Student: The target is a bacterial stress-response A/B barrel domain-containing protein: MINHVVLFKLKDYPAEEKTEVIAELKAMLLGLKDKIAELKHIEVGENYELDSKSYDLALISHFESVEDLDVYRVHPEHLKVVKRVGETTEARAAVDFNF

The starting minibinder is: GEIVPEKRPGYNYPDVPPYALKADSVDEVIDLAENELNLRVLRVVDEDGIQFLVTRSRRSGRLVIFEIEIDEKGTYWAYPVPDQ

The two are predicted to dock like this:
Amino acid sequence: MINHVVLFKLKDYPAEEKTEVIAELKAMLLGLKDKIAELKHIEVGENYELDSKSYDLALISHFESVEDLDVYRVHPEHLKVVKRVGETTEARAAVDFNF
Amino acid sequence: GEIVPEKRPGYNYPDVPPYALKADSVDEVIDLAENELNLRVLRVVDEDGIQFLVTRSRRSGRLVIFEIEIDEKGTYWAYPVPDQ
């Protein structure tokens, strides 16, 4: 299987707005599970410290193959998430690995 | 059309180089991607008025995806996006 792991750091927002953006992104990511058959497992974790120097959100997602990960990447519902992530984040890190 | 060192107005994807494909039509954007960037264009995805150009690098085989915007003058701008 493929583990697709992504970390996101949000742009600078006031604390109340940052909380709202985190909740929005988490809901959008988790909502993909019901829309994309190739997405076999998804977890979204948020940093317990809102003003940490570390990243704000973590995505853990599972696919049966690289081909299925590619289907997810170009899926129209995922591309909507890509747009919103681009509007709200300033940094991203990712690793894809076999398990 | 042309490839320009332009950052996307209003937001960016910090893990990709800031460039754009600037053109007068989607067909010209496709020509730039294929002829100047050596990309295999697979399709245009239009979802709720948001257009994406899906390509695959002929060199690496990796997906290269662009978000297409049209400005007030009718100019097409295709910005690279990362996978999420």
């Amino acid at each position: 299987m493929i583990n697709h792991v992504v970390l996101f750091k949000l742009k600078d927002y006031p604390a109340e707005e940052k909380t709202e953006v985190i909740a929005e992104l988490k809901a959008m990511l988790l909502g993909l599970k019901d829309k994309i058959a190739e997405l076999k497992h998804i977890e979204v974790g948020e940093n317990y410290e809102l003003d940490s120097k570390s990243y704000d959100l973590a995505l853990i997602s599972h696919f049966e193959s690289v081909e299925d990960l590619d289907v997810y990447r170009v899926h129209p519902e995922h591309l909507k998430v890509v747009k919103r992530v681009g509007e709200t984040t300033e940094a991203r890190a990712a690793v894809d690995f076999n398990f | 059309g042309e490839i320009v060192p332009e950052k996307r107005p209003g937001y960016n994807y910090p893990d990709v180089p800031p460039y754009a494909l600037k053109a007068d039509s989607v067909d010209e954007v496709i020509d730039l991607a294929e002829n100047e960037l050596n990309l295999r264009v697979l399709r245009v995805v239009d979802e709720d008025g948001i257009q994406f150009l899906v390509t695959r690098s002929r060199r690496s085989g990796r997906l290269v995806i662009f978000e297409i915007e049209i400005d007030e003058k009718g100019t097409y701008w295709a910005y690279p996006v990362p996978d999420q």

Where do they meet?

Tutor: Binder strands cover the target's helical stretch from D70 to E87, while binder loops reach the strand around target R92. Every structure and outcome here is computed, not measured.

Student: Are the binder substitutions E47L, D48W and L63P likely to harm binding?

Tutor: Yes, likely harmful, and no reliable complex emerges. Both acids formed salt bridges with target K80, which leucine and tryptophan cannot do. Proline may also disrupt the strand where L63 met target D70, R73 and V74.

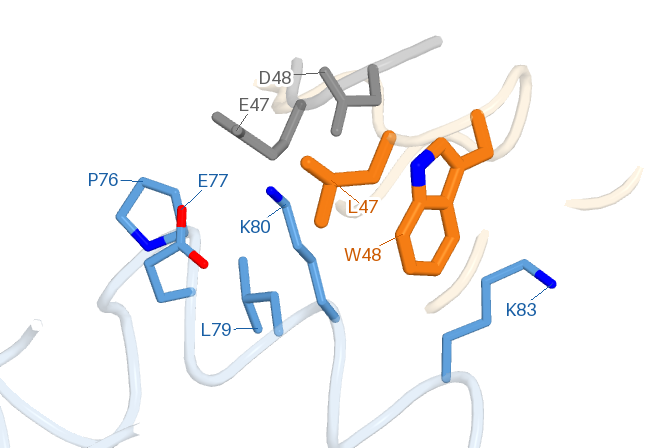
E47L and D48W near target P76 and K80, with old side chains gray, new ones orange and target residues blue. Each close-up shows one of several predicted models, with close polar atoms joined by dashes; only those that persist from model to model count as bonds in the text.

Student: How would binding shift with D15E and E47N?

Tutor: It would likely weaken. E15 still pairs with target R92, but N47 trades the salt bridge to target K80 for a hydrogen bond to target P76's backbone, perhaps a poor exchange.

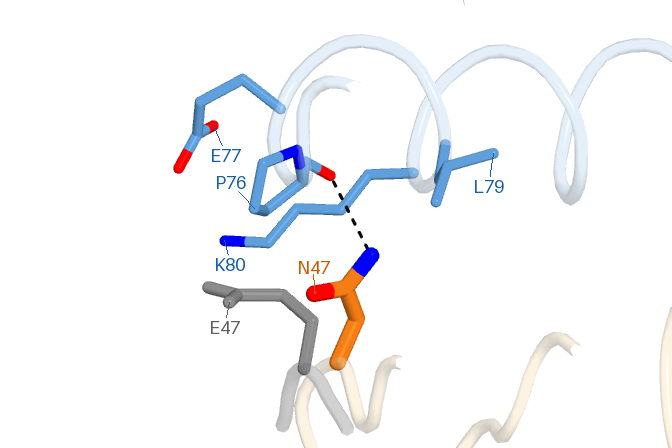
E47N beside target P76 and K80.

Student: What do F52Y, I65V and E67I do to affinity?

Tutor: Predicted affinity decreases, and the pose becomes uncertain. F52 and I65 rested on target L79, which may dislike an added hydroxyl or a smaller partner. Isoleucine also cannot replace E67's salt bridge to target K83.

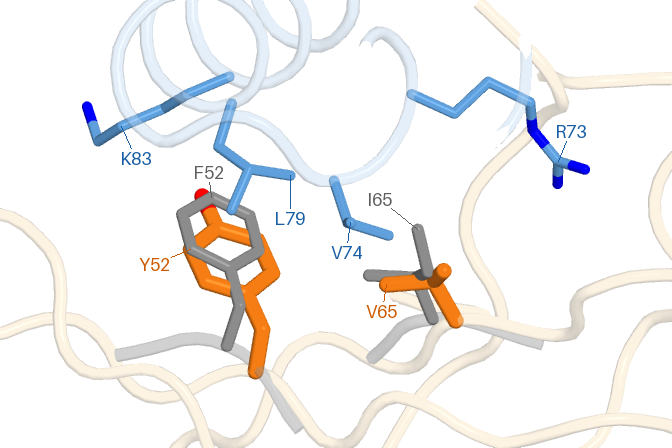
F52Y and I65V near target V74 and L79.

Student: Would P14N, E47Y and D83Y hurt?

Tutor: No, likely neutral, so the start stays. Y47 hydrogen-bonds to target E77 and K80, and Y83 lies against target H4, R73 and A94. These gains may offset losing salt bridges to target K80 and R73.

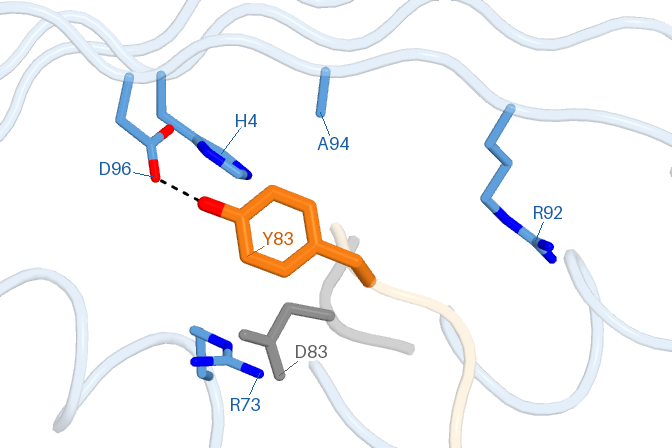
D83Y among target H4, R73 and A94.

Student: How would binding respond to P14V, D48E, I50N and D83E?

Tutor: It would probably weaken, with no dependable pose. Both acids keep their charge but lengthen, while polar asparagine replaces the isoleucine against target K83. The blame cannot be divided.

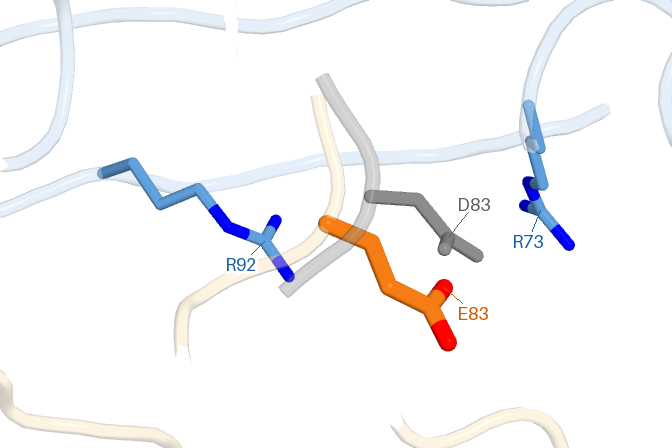
D83E near target R73 and R92.

Student: Evaluate Y13E, D15E, L63M and E67K.

Tutor: Modelled affinity falls, and the binder shifts. Position 13 leaves target G86, and 15 loses its salt bridge to target R92. K67 abandons target K83, plausibly because like charges repel.

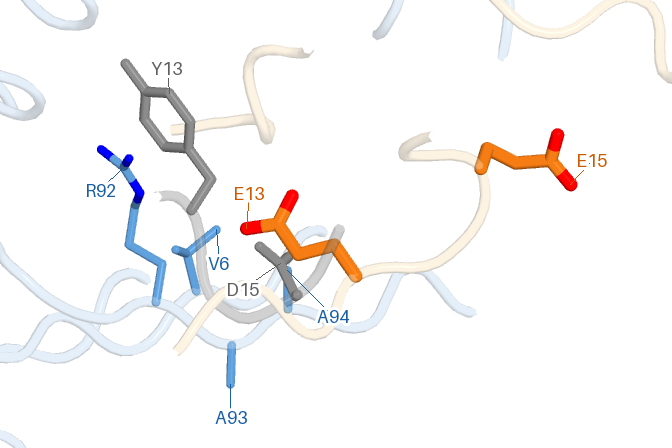
Y13E and D15E near target R92 and A94, with the old binder overlaid on the new pose.

Student: Are E47R, V54F and P82K likely to be harmful?

Tutor: Yes, likely very harmful, leaving no credible complex. Positive charges replace residues that touched target K80 and R92, inviting repulsion. Phenylalanine may also be too bulky where V54 met target V74.

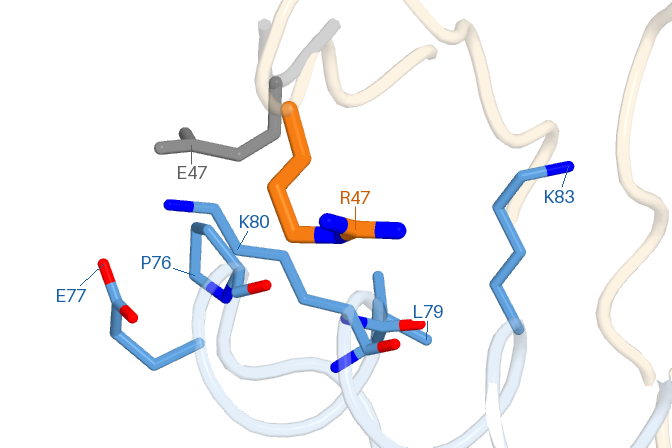
E47R near target K80 and K83, overlaid on the earlier design's pose.

Student: What happens to binding with E6Q and K7T?

Tutor: It would probably strengthen, making this the best design so far. Neither position holds the target, so the effect looks indirect. Binder R8 no longer sits near the like-charged target K83, and binder I50 gains packing on target L79 and K80.

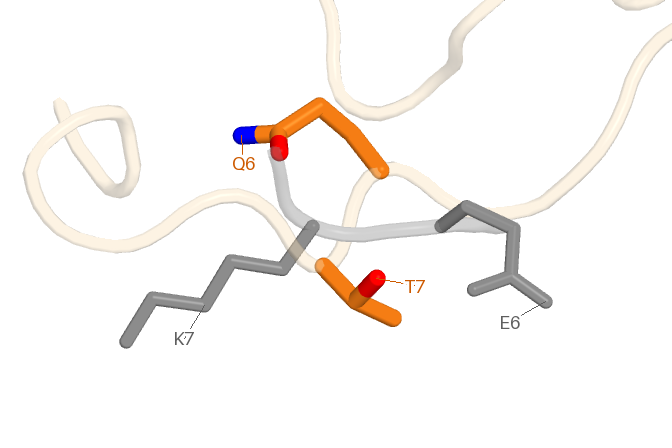
E6Q and K7T, with the old binder overlaid on the new pose and no target residue close enough to draw.

Student: On that background, how do I65F, V81R and P82D affect affinity?

Tutor: Predicted affinity drops sharply, with no trustworthy pose. I65, V81 and P82 packed against target R73, V82 and R92 respectively. A large ring and new charges may spoil that fit.

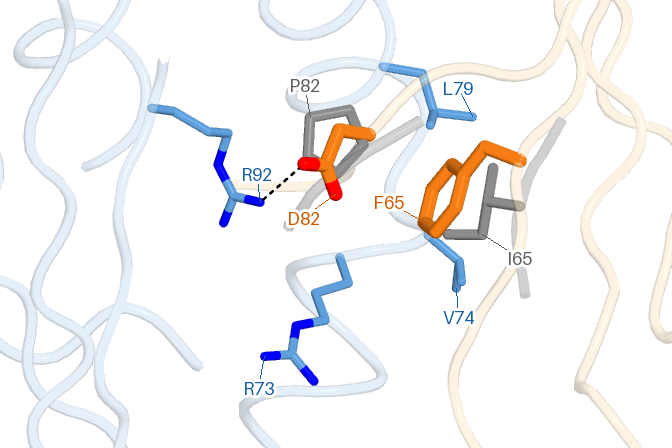
I65F and P82D near target R73 and R92.

Student: Would G49D, V54I and D83P damage binding?

Tutor: No, likely beneficial, and this becomes the best design so far. I54 stays on target V74, and D49 only grazes target K83. P83 gives up the salt bridge to target R73 and settles on target A94, while binder Q84 gains a hydrogen bond to target R92. Proline may steady the tail, though its contribution isn't isolated.

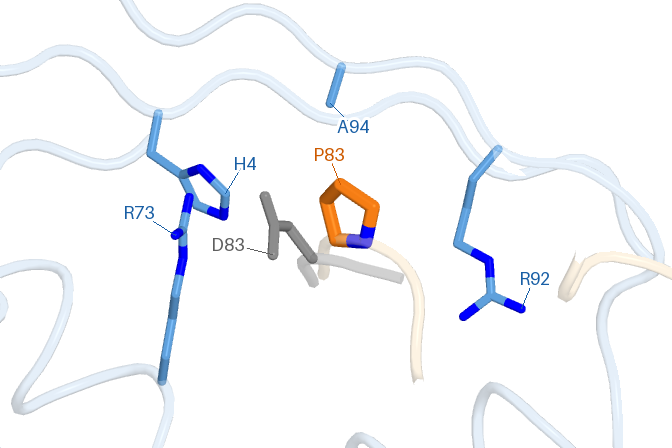
D83P near target R73, R92 and A94.

Student: How would binding shift on adding L42E and K73D?

Tutor: It would probably not shift, so neither is kept. Neither position makes lasting contact with the target, before or after.

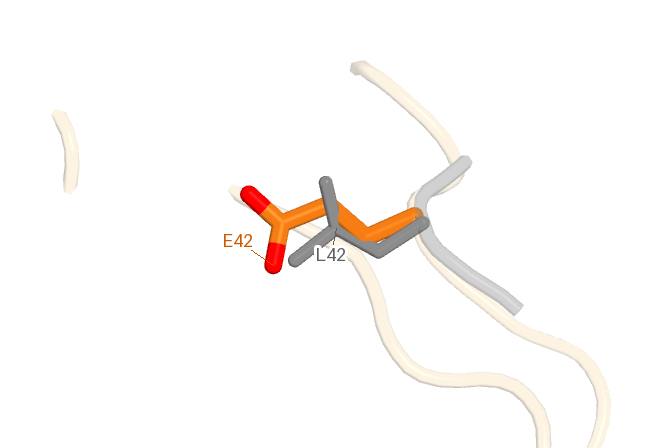
L42E, with no target residue close enough to draw.

Student: Assess Y11F, D48S, I50F and P83G.

Tutor: Expected affinity decreases. F50 keeps isoleucine's partners, but S48 loses the salt bridge to target K80 and F11 only brushes target G86. Glycine leaves target A94 and may loosen the tail.

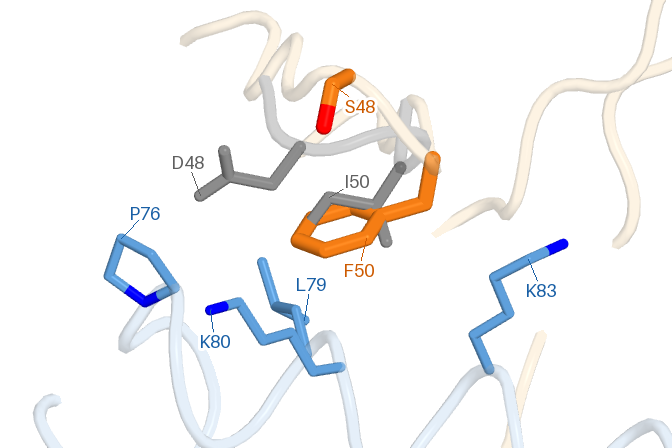
I50F and D48S near target L79, K80 and K83.

Student: Are R43E, R56L, K73D and P80A likely to hurt?

Tutor: No, likely beneficial, and all carry forward in the best design so far. The contacts don't explain it: none of the new residues steadily touches the target, and R56's salt bridge to target D70 disappears. A more negative binder might suit this positively charged site, although K73D with L42E brought no gain.

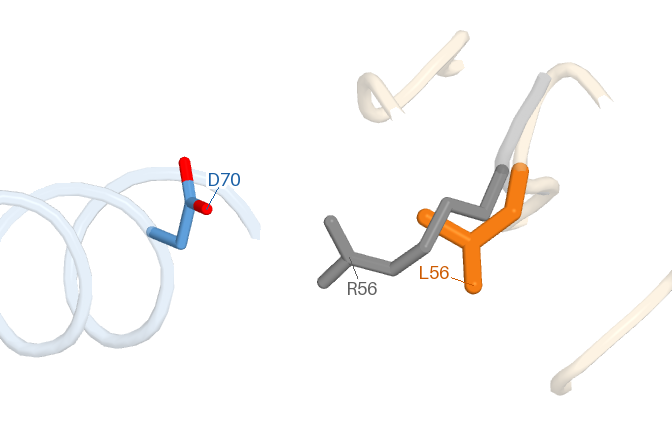
R56L near target D70.

Student: How would binding change with D48L, I54F and P82R?

Tutor: It would likely weaken greatly, and no convincing pose remains. Leucine cannot pair with the charge of target K80. As before, a ring at 54 may crowd target V74, and a positive charge at 82 may repel target R92.

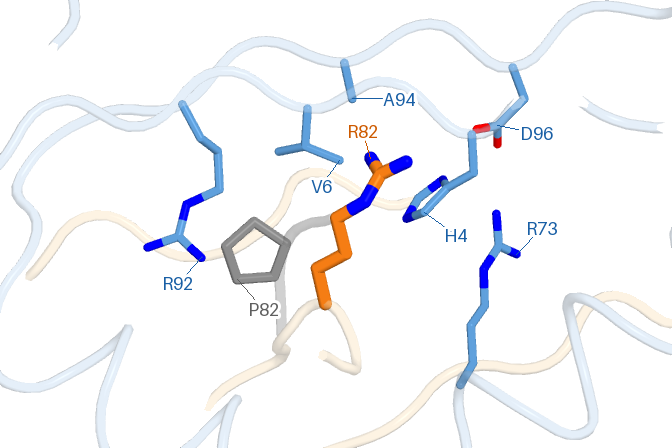
P82R near target R73 and R92, overlaid on the earlier design's pose.

Student: What is the effect of V45A, E47Q and E67N?

Tutor: Computed affinity falls steeply, with no settled pose. Alanine shortens the side chain on target L79. Both glutamates hardly touched the target by now, but their charge may have helped from a distance.

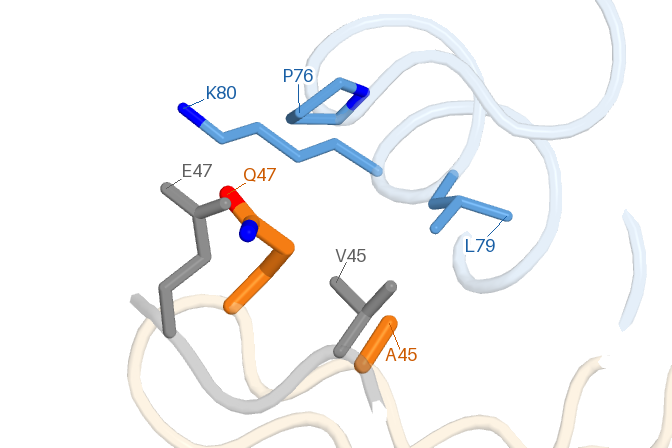
E47Q and V45A near target P76, L79 and K80.

Student: Would E47N, D49Q, L63M and I65M be harmful?

Tutor: Yes, likely severely. M63 loses target D70, and M65 moves from target R73 and V74 to L79. Flexible methionines may seat the sheet less well. Binder G10 and Y13 also lose hydrogen bonds to the backbone of target E90 and A94.

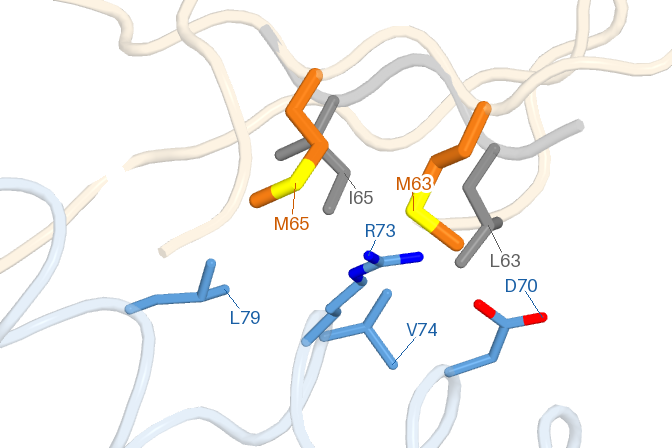
I65M and L63M near target D70, V74 and L79.

Student: Where would G10A, I50F and E67F take binding?

Tutor: It would probably weaken a great deal. A10 loses the backbone hydrogen bond to target E90, perhaps because the loop needs glycine's freedom. F67 packs on target K83, but F50 leaves target L79, and binder D48 parts from target K80.

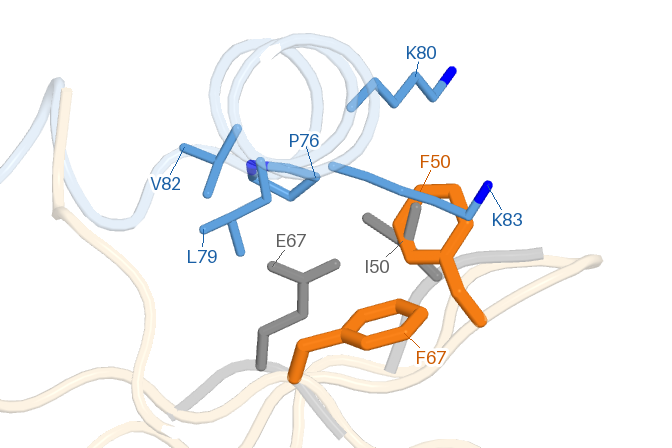
I50F and E67F near target L79, K80 and K83.

Student: Evaluate L63N, I65F and Q84V.

Tutor: Predicted affinity decreases greatly. N63 loses target D70, while F65 adds target L79. V84 keeps its backbone hydrogen bonds, but a nonpolar side chain cannot reproduce glutamine's bond to target R92. Binder D48 again lets go of target K80.

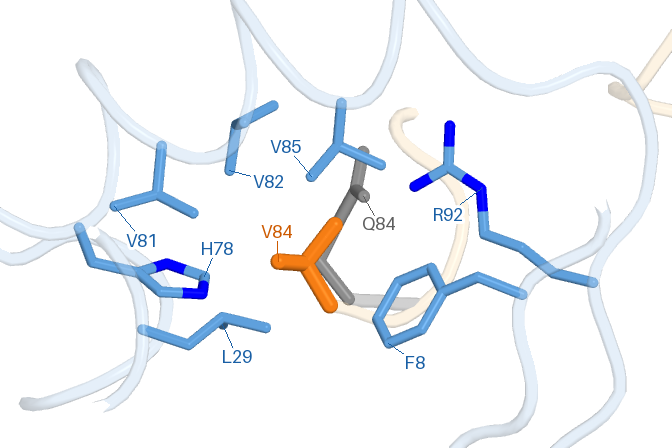
Q84V among target F8, H78, V82 and R92.

Student: Which design is best overall?

Tutor: The one combining E6Q, K7T, R43E, G49D, V54I, R56L, K73D, P80A and D83P. It is predicted to bind far better than the start, with a confidently modelled interface.

Its sequence is: GEIVPQTRPGYNYPDVPPYALKADSVDEVIDLAENELNLRVLEVVDEDDIQFLITLSRRSGRLVIFEIEIDEDGTYWAYAVPPQ

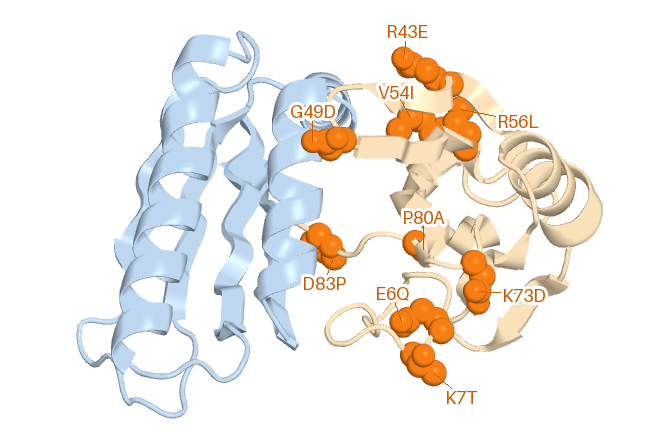
The final complex, with the target pale blue, the binder pale orange and side chains differing from the start as orange spheres.

Student: What does this target want from a binder?

Tutor: The predictions favor a hydrophobic sheet against its helices: binder V45, I50 and F52 on target L79, and binder I54, L63 and I65 on target V74. They also favor an aspartate at binder 48 to pair with target K80.

In the loops, they favor binder G10 and Y13 hydrogen-bonding to the backbone of target E90 and A94, and binder prolines 82 and 83 against target R92 and A94. Binder Q84 anchors the tail, bonding through its backbone to target H4, Y72 and H78, with another hydrogen bond to target R92.

Substitutions came in groups, so individual lessons are inferences. Still, the predictions argue against positive charges facing target K80, K83 or R92, any charge at binder 82, phenylalanine at binder 50, 54 or 65, and polar replacements in the hydrophobic sheet.